# Minibinder mutations against a RelE/ParE family toxin

A proline between two helical stretches marks one end of the binding site on this type II toxin-antitoxin system RelE/ParE family toxin from a Hyphomicrobiales bacterium. Nothing here has been assayed: all structures and effects on binding are computed.

Target sequence: MVSVIFSNKSVIDLDLIAGHIALDSPINAVLFIKKMRIHCKNLGQFPESHSIFSEVHPELRFSPHKRYIILYRFEKNEVLIERIIHSAQDILEILSN

Starting 85-residue binder: ESRRERRREYRRIFRRGFRRFIRQLRRRGADEEELDELEDIVEELIDDEDFLDIEEIDVSKYKLSPELKAALLYLLARPGFFREI

The binder meets the target through helix 1, helix 3 and its C-terminal loop. Each step mutates the parent sequence, meaning the best design so far. Residues belong to the binder unless marked as the target's.

1. The Ala71Ile variant is predicted to bind better than the parent sequence: agree or disagree? Disagree; it fares far worse. Ala71, in helix 3, only grazes target Pro26, and the variant cannot be placed reliably on the target. There may be no room for a branched side chain.

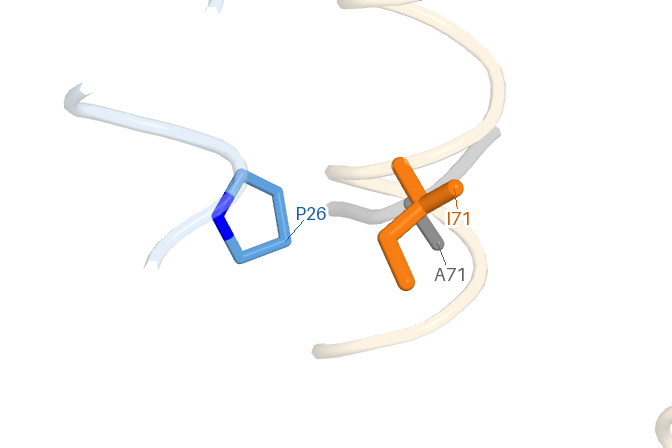
Ala71Ile overlaid on the parent pose near target Pro26, with the old side chain gray, the new one orange and target residues blue. Dashes in these pictures mark polar contacts in a single prediction; only those that persist from model to model count as bonds in the text.

2. Is Arg78Met favourable or unfavourable for predicted binding? Favourable. This loop residue trades a salt bridge with target Asp15 for packing against target Leu14, Asp15 and Ile33, while binder Arg20 takes over the bridge. Methionine probably suits this partly nonpolar patch, and the mutation is carried forward.

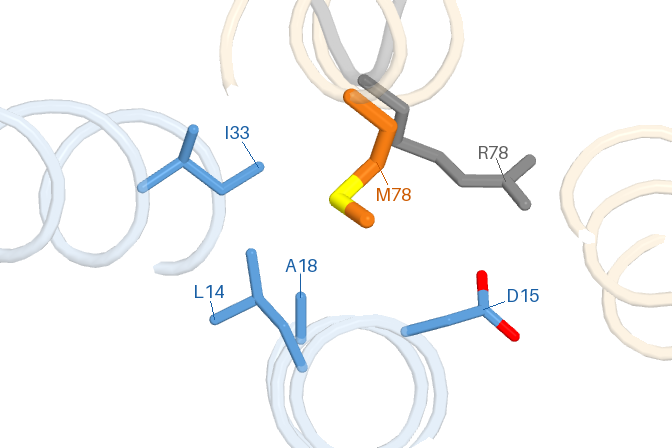
Arg78Met with target Leu14, Asp15, Ala18 and Ile33.

3. How is modelled binding affected by Arg28Tyr? Very negatively. Arg28, in helix 1, hydrogen-bonds to the backbone of target Leu23 and pairs with target Asp24. With tyrosine, no dependable complex emerges, plausibly because a neutral ring cannot replace that charge pairing.

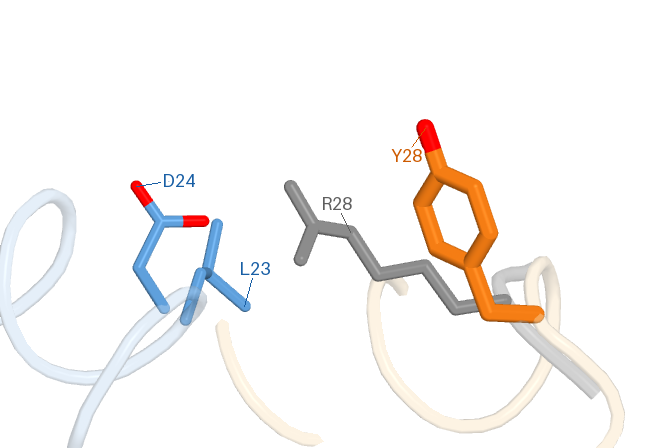
Arg28Tyr overlaid on the parent pose beside target Leu23 and Asp24.

4. Ile13Arg/Gly17Ala/Arg20Ile/Leu25Met makes a better predicted binder: agree or disagree? Disagree; it is far worse, and its placement is uncertain. In the parent's helix 1, Ile13 rests on target Asn8, Val11 and Ile12, and Arg20 pairs with target Asp15, while Gly17 and Leu25 hardly reach the target. Putting charge at a packing site and a hydrocarbon at a salt bridge could both hurt.

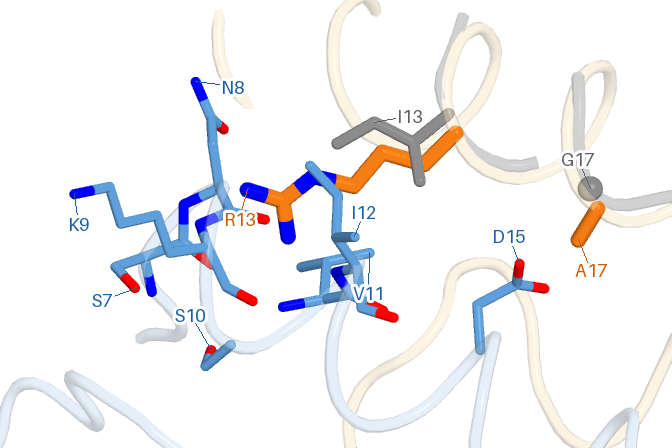
Ile13Arg/Gly17Ala overlaid on the parent pose near target Asn8, Val11, Ile12 and Asp15.

5. Is Glu9Asp/Glu84Asp expected to be favourable or unfavourable for binding? Favourable. In helix 1, the shorter Asp9 keeps its packing against target Asn8 and adds a hydrogen bond to it, while loop position 84 stays peripheral. The new bond is the likelier cause, though neither mutation is tested alone. Both join the parent sequence.

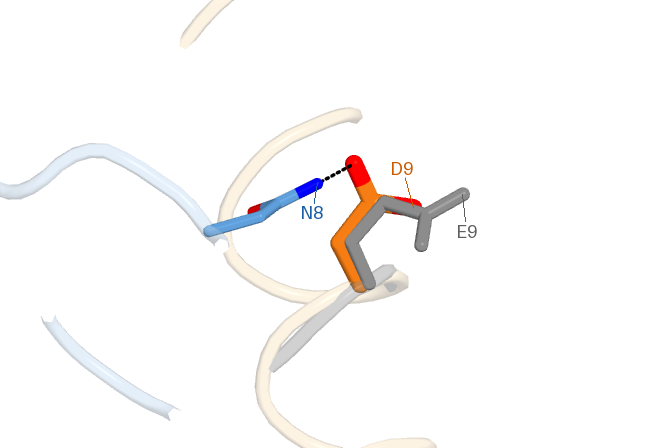
Glu9Asp beside target Asn8.

6. How does Phe21Tyr/Asp48Asn/Glu49Val/Glu56Asp affect predicted binding? Positively. Tyr21, in helix 1, keeps the ring against target Ala22 and Leu23 and adds a hydrogen bond to that alanine's backbone. The other mutated positions make no lasting target contact, which points to the hydroxyl, but contacts also shift elsewhere: Pro79 now meets target Val11 and Leu14. All four mutations are kept.

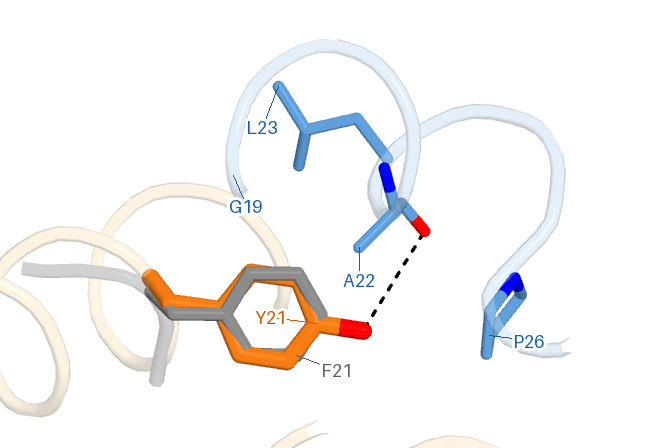
Phe21Tyr with target Gly19, Ala22, Leu23 and Pro26.

7. Tyr21Phe/Met78Phe/Phe82Asn/Arg83Lys improves computed binding: agree or disagree? Disagree; it worsens it. Position 21 loses its hydrogen bond, and position 78 exchanges target Ile33 for Val11. In the loop, Phe82 lies against target Phe6, Ile33 and Arg37, whereas Asn82 only hydrogen-bonds to that arginine, and Lys83 has no steady partner. The lost bond and lost aromatic packing may both contribute.

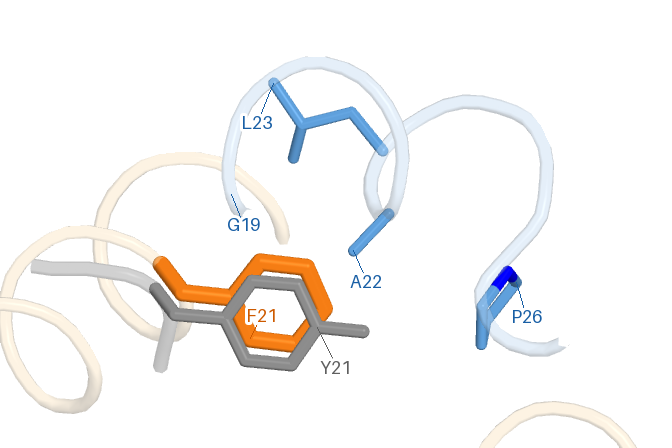
Tyr21Phe with target Gly19, Ala22, Leu23 and Pro26.

8. Is Tyr10Phe/Arg83Asn favourable or unfavourable for modelled binding? Unfavourable. Tyr10, in helix 1, hydrogen-bonds to the backbone of target Phe6 and packs against target Phe6 and Val11. Phenylalanine touches target Asn8 and Val11 but cannot make the bond. Since Arg83 only brushes target Arg37, the missing hydroxyl is the main suspect.

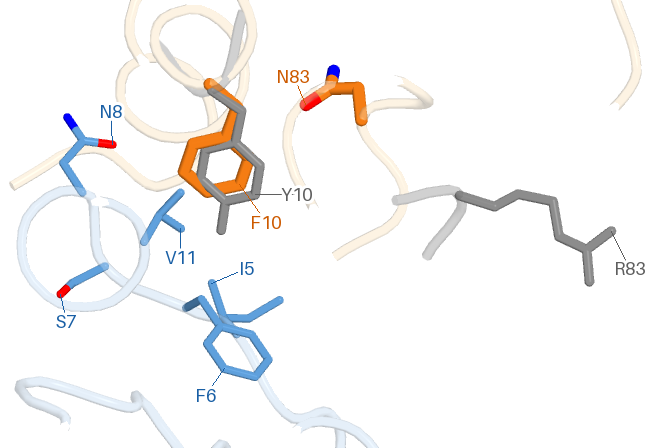
Tyr10Phe/Arg83Asn with target Ile5, Phe6, Asn8 and Val11.

9. How is predicted binding affected by Arg6Thr/Gln24Asn/Leu73Pro/Tyr74Lys? Very negatively, with no convincing bound arrangement. In the parent, Tyr74 of helix 3 nestles among target Ala18, Ala22, Pro26, Ala29 and Ile33, while Arg6 and Gln24 touch target Ile5 and Leu23 respectively. Lysine seems ill suited to that nonpolar hollow, and proline may disrupt helix 3, but the effects cannot be separated.

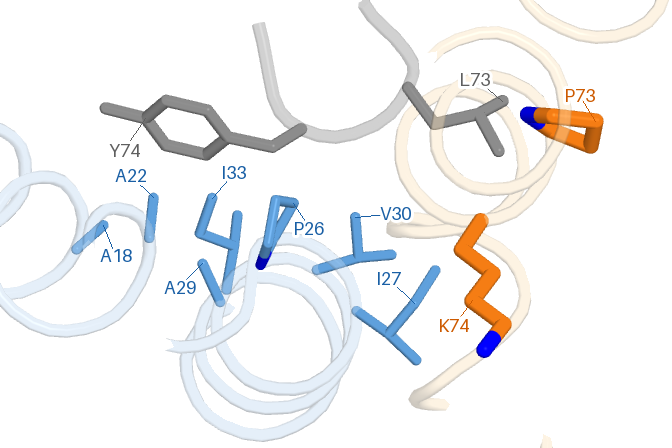
Leu73Pro/Tyr74Lys overlaid on the parent pose near target Ala18, Ala22, Pro26, Val30 and Ile33.

10. The Arg6Leu/Phe82Tyr variant is the better predicted binder: agree or disagree? Disagree; it is about equal, so the parent sequence stays. Leu6 only skims target Ile5, and Tyr82 keeps its packing against target Arg37 but not Phe6 or Ile33. Meanwhile, Ala70 gains target Ile27. The contacts do not clearly explain why the losses cost so little.

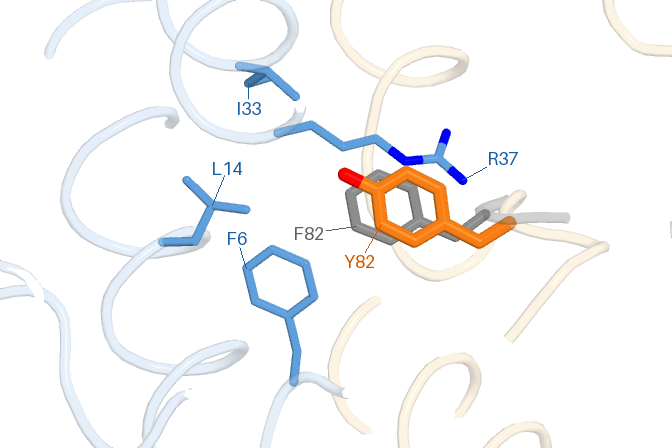
Phe82Tyr with target Phe6, Leu14, Ile33 and Arg37.

11. Is Gly17Asp/Ala71Asp/Phe82Gly/Asp84Glu favourable or unfavourable for computed binding? Highly unfavourable, and no trustworthy complex results. Gly17 sits near target Asp15, where an added acid could be repelled, and Ala71 borders the target's nonpolar Pro26. Glycine also removes the ring at position 82. Any of these seems a likelier cause than the conservative change at 84.

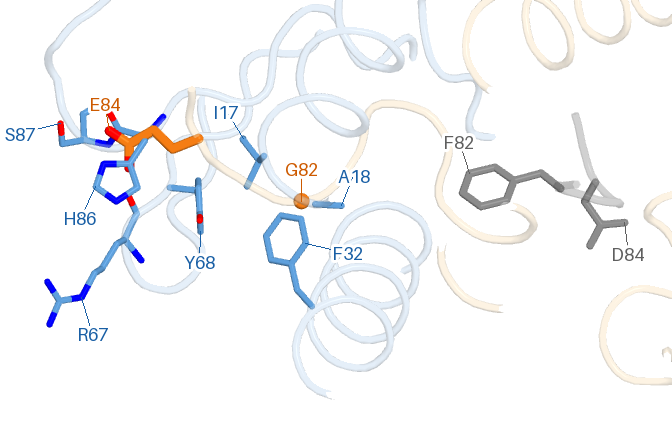
Phe82Gly/Asp84Glu overlaid on the parent pose, with target residues including Ile17, Phe32, Tyr68 and His86.

12. How does Tyr10Lys/Ile13Arg/Arg20Pro/Ala77Arg affect modelled binding? Very negatively. The binder shifts, positions 10, 13 and 20 all disengage, and Arg6 and Asp9 lose their contacts too. In helix 3, position 77 moves from target Ile33 to Val30. Charges at packing positions, together with a helix-breaking proline, probably undo the binding face of helix 1.

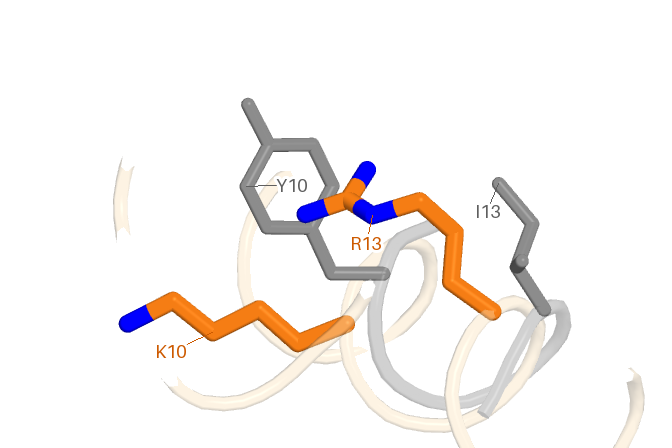
Tyr10Lys/Ile13Arg, with the parent binder overlaid on the variant's pose.

13. Arg20Gln/Leu25Ile/Ala70Leu/Ala77Lys is expected to strengthen binding: agree or disagree? Disagree; the prediction is far worse and leaves the binder's position unresolved. Glutamine cannot keep the salt bridge to target Asp15. Ala70 and Ala77 fit against target Pro26 and Ile33 respectively, so longer side chains may push helix 3 away. Leu25 has only a glancing contact to lose.

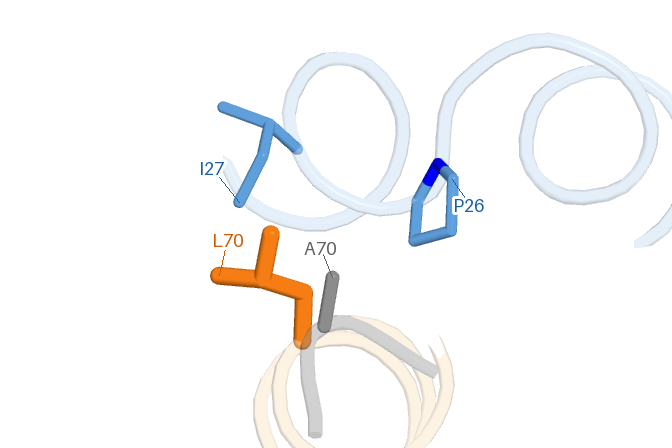
Ala70Leu overlaid on the parent pose beside target Pro26 and Ile27.

14. Is Arg6Glu/Ile13Met favourable or unfavourable for predicted binding? Strongly unfavourable. Met13 keeps the partners of isoleucine, but Glu6 leaves target Ile5, Asp9 leaves target Asn8, and Tyr10 stops packing against target Phe6. Leucine at position 6 is tolerated in step 10, so losing arginine seems an insufficient reason; the new acid or methionine's different shape may unsettle this end of helix 1.

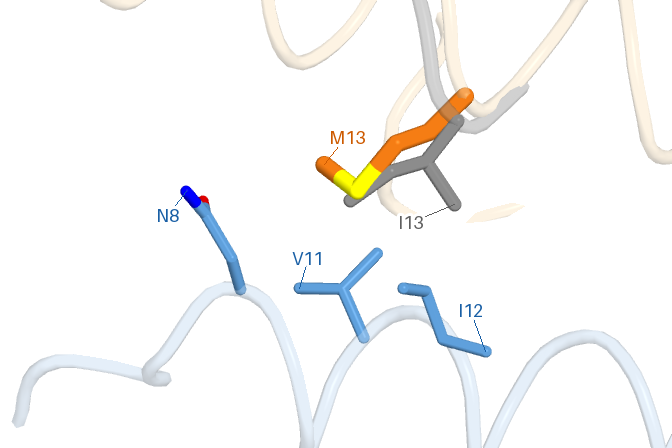
Ile13Met with target Asn8, Val11 and Ile12.

15. How is computed binding affected by Tyr21His? Negatively. Histidine still lies against target Ala22 and Leu23 but makes no hydrogen bond to the backbone, probably because it is too short. This single mutation supports the reading of steps 6 and 7, that tyrosine's hydroxyl matters here.

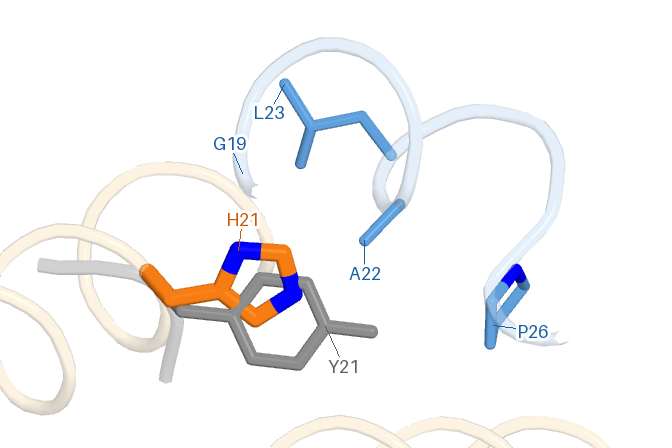
Tyr21His with target Gly19, Ala22, Leu23 and Pro26.

16. Ala70Asn/Tyr74Arg/Ala77Leu/Asp84Glu beats the parent sequence in predicted binding: agree or disagree? Disagree; it is far worse, with no credible docking. Positions 70, 74 and 77 face nonpolar target surface around Pro26 and Ile33. Enlarging both alanines and swapping the ring for a charge likely spoils that fit, though no single mutation can be blamed.

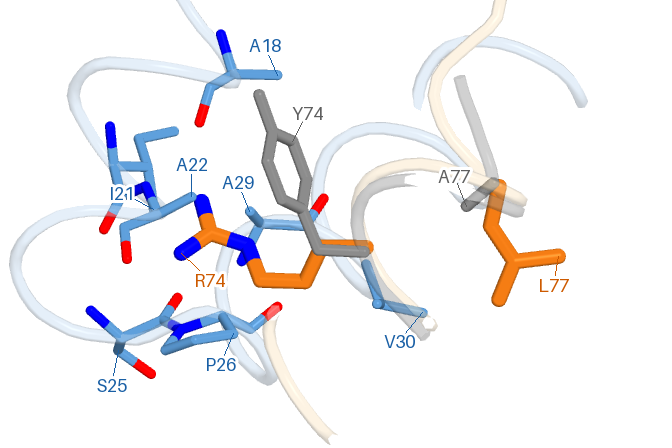
Tyr74Arg/Ala77Leu overlaid on the parent pose near target Ala18, Ala22, Pro26, Ala29 and Val30.

17. Is Asp84Ser favourable or unfavourable for modelled binding? Neither; it looks neutral and is not kept. Asp84 only brushes target Arg37 and Lys41. Ser84 hydrogen-bonds to that arginine through its own backbone, and Ile85 gains packing against target Val4 and Phe6. The acid at this loop position appears dispensable.

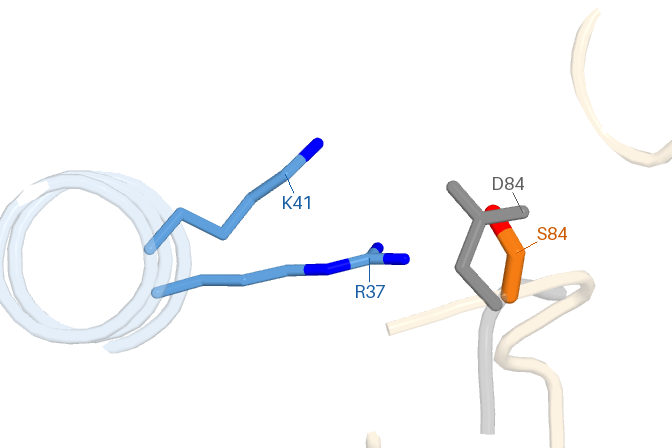
Asp84Ser with target Arg37 and Lys41.

18. How does Tyr10Glu affect predicted binding? Very negatively. Glutamate loses both the backbone hydrogen bond and the packing at target Phe6 and Val11. Nearby, Arg6 comes off target Ile5, and Ile13 off target Val11. The drop exceeds that of the phenylalanine variant in step 8, suggesting that an uncharged ring helps seat this part of helix 1.

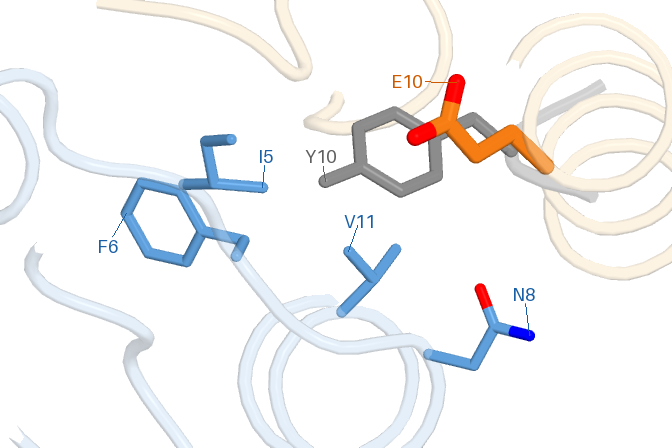
Tyr10Glu with target Ile5, Phe6, Asn8 and Val11.

19. Phe14Lys/Phe82Gln gives a better modelled binder: agree or disagree? Disagree; it is far worse. Gln82 scarcely reaches target Arg37 and gives up target Phe6 and Ile33. Phe14, in helix 1, has little target contact and lysine has no steady one, yet neighbouring Ile13 loses target Val11. The missing ring at 82 probably costs packing, and Phe14 may support the interface indirectly.

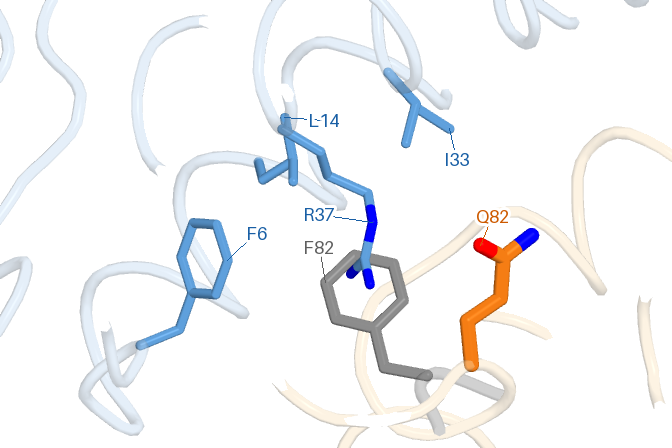
Phe82Gln with target Phe6, Leu14, Ile33 and Arg37.

The best design overall comes from step 6 and is predicted to bind far better than the start, with a confidently modelled interface. It carries Glu9Asp/Phe21Tyr/Asp48Asn/Glu49Val/Glu56Asp/Arg78Met/Glu84Asp.

Final sequence: ESRRERRRDYRRIFRRGFRRYIRQLRRRGADEEELDELEDIVEELIDNVDFLDIEDIDVSKYKLSPELKAALLYLLAMPGFFRDI

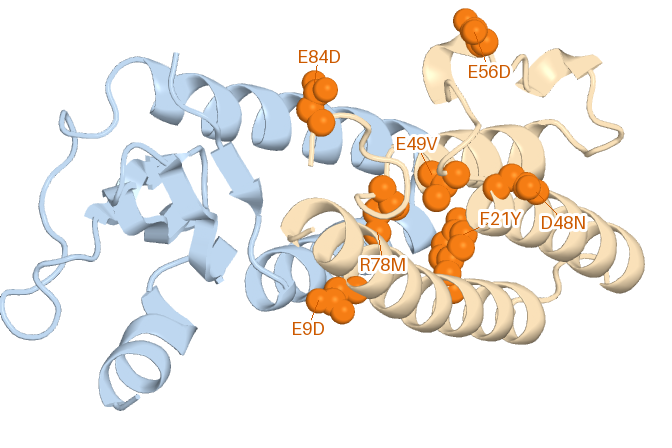
The final complex, with the target pale blue, the binder pale orange and side chains that differ from the start as orange spheres.

Along helix 1, the predictions favour tyrosines at 10 and 21, which combine ring packing with hydrogen bonds to the target backbone at Phe6 and Ala22. They also favour Arg28 opposite target Asp24. Combined mutations give less direct support to Asp9 beside target Asn8, Ile13 against target Val11 and Ile12, and Arg20 opposite target Asp15.

In helix 3 and the loop, they favour a small residue at 71 and methionine over arginine at 78. Again from combined mutations, they favour Tyr74 in the nonpolar hollow, flanked by alanines at 70 and 77, and an aromatic ring at 82. Position 84 accepts serine as readily as aspartate. The predictions argue against new charges at nonpolar contacts, extra bulk at the close-fitting alanines, prolines within the binding helices, and removing the arginines that meet the target's aspartates.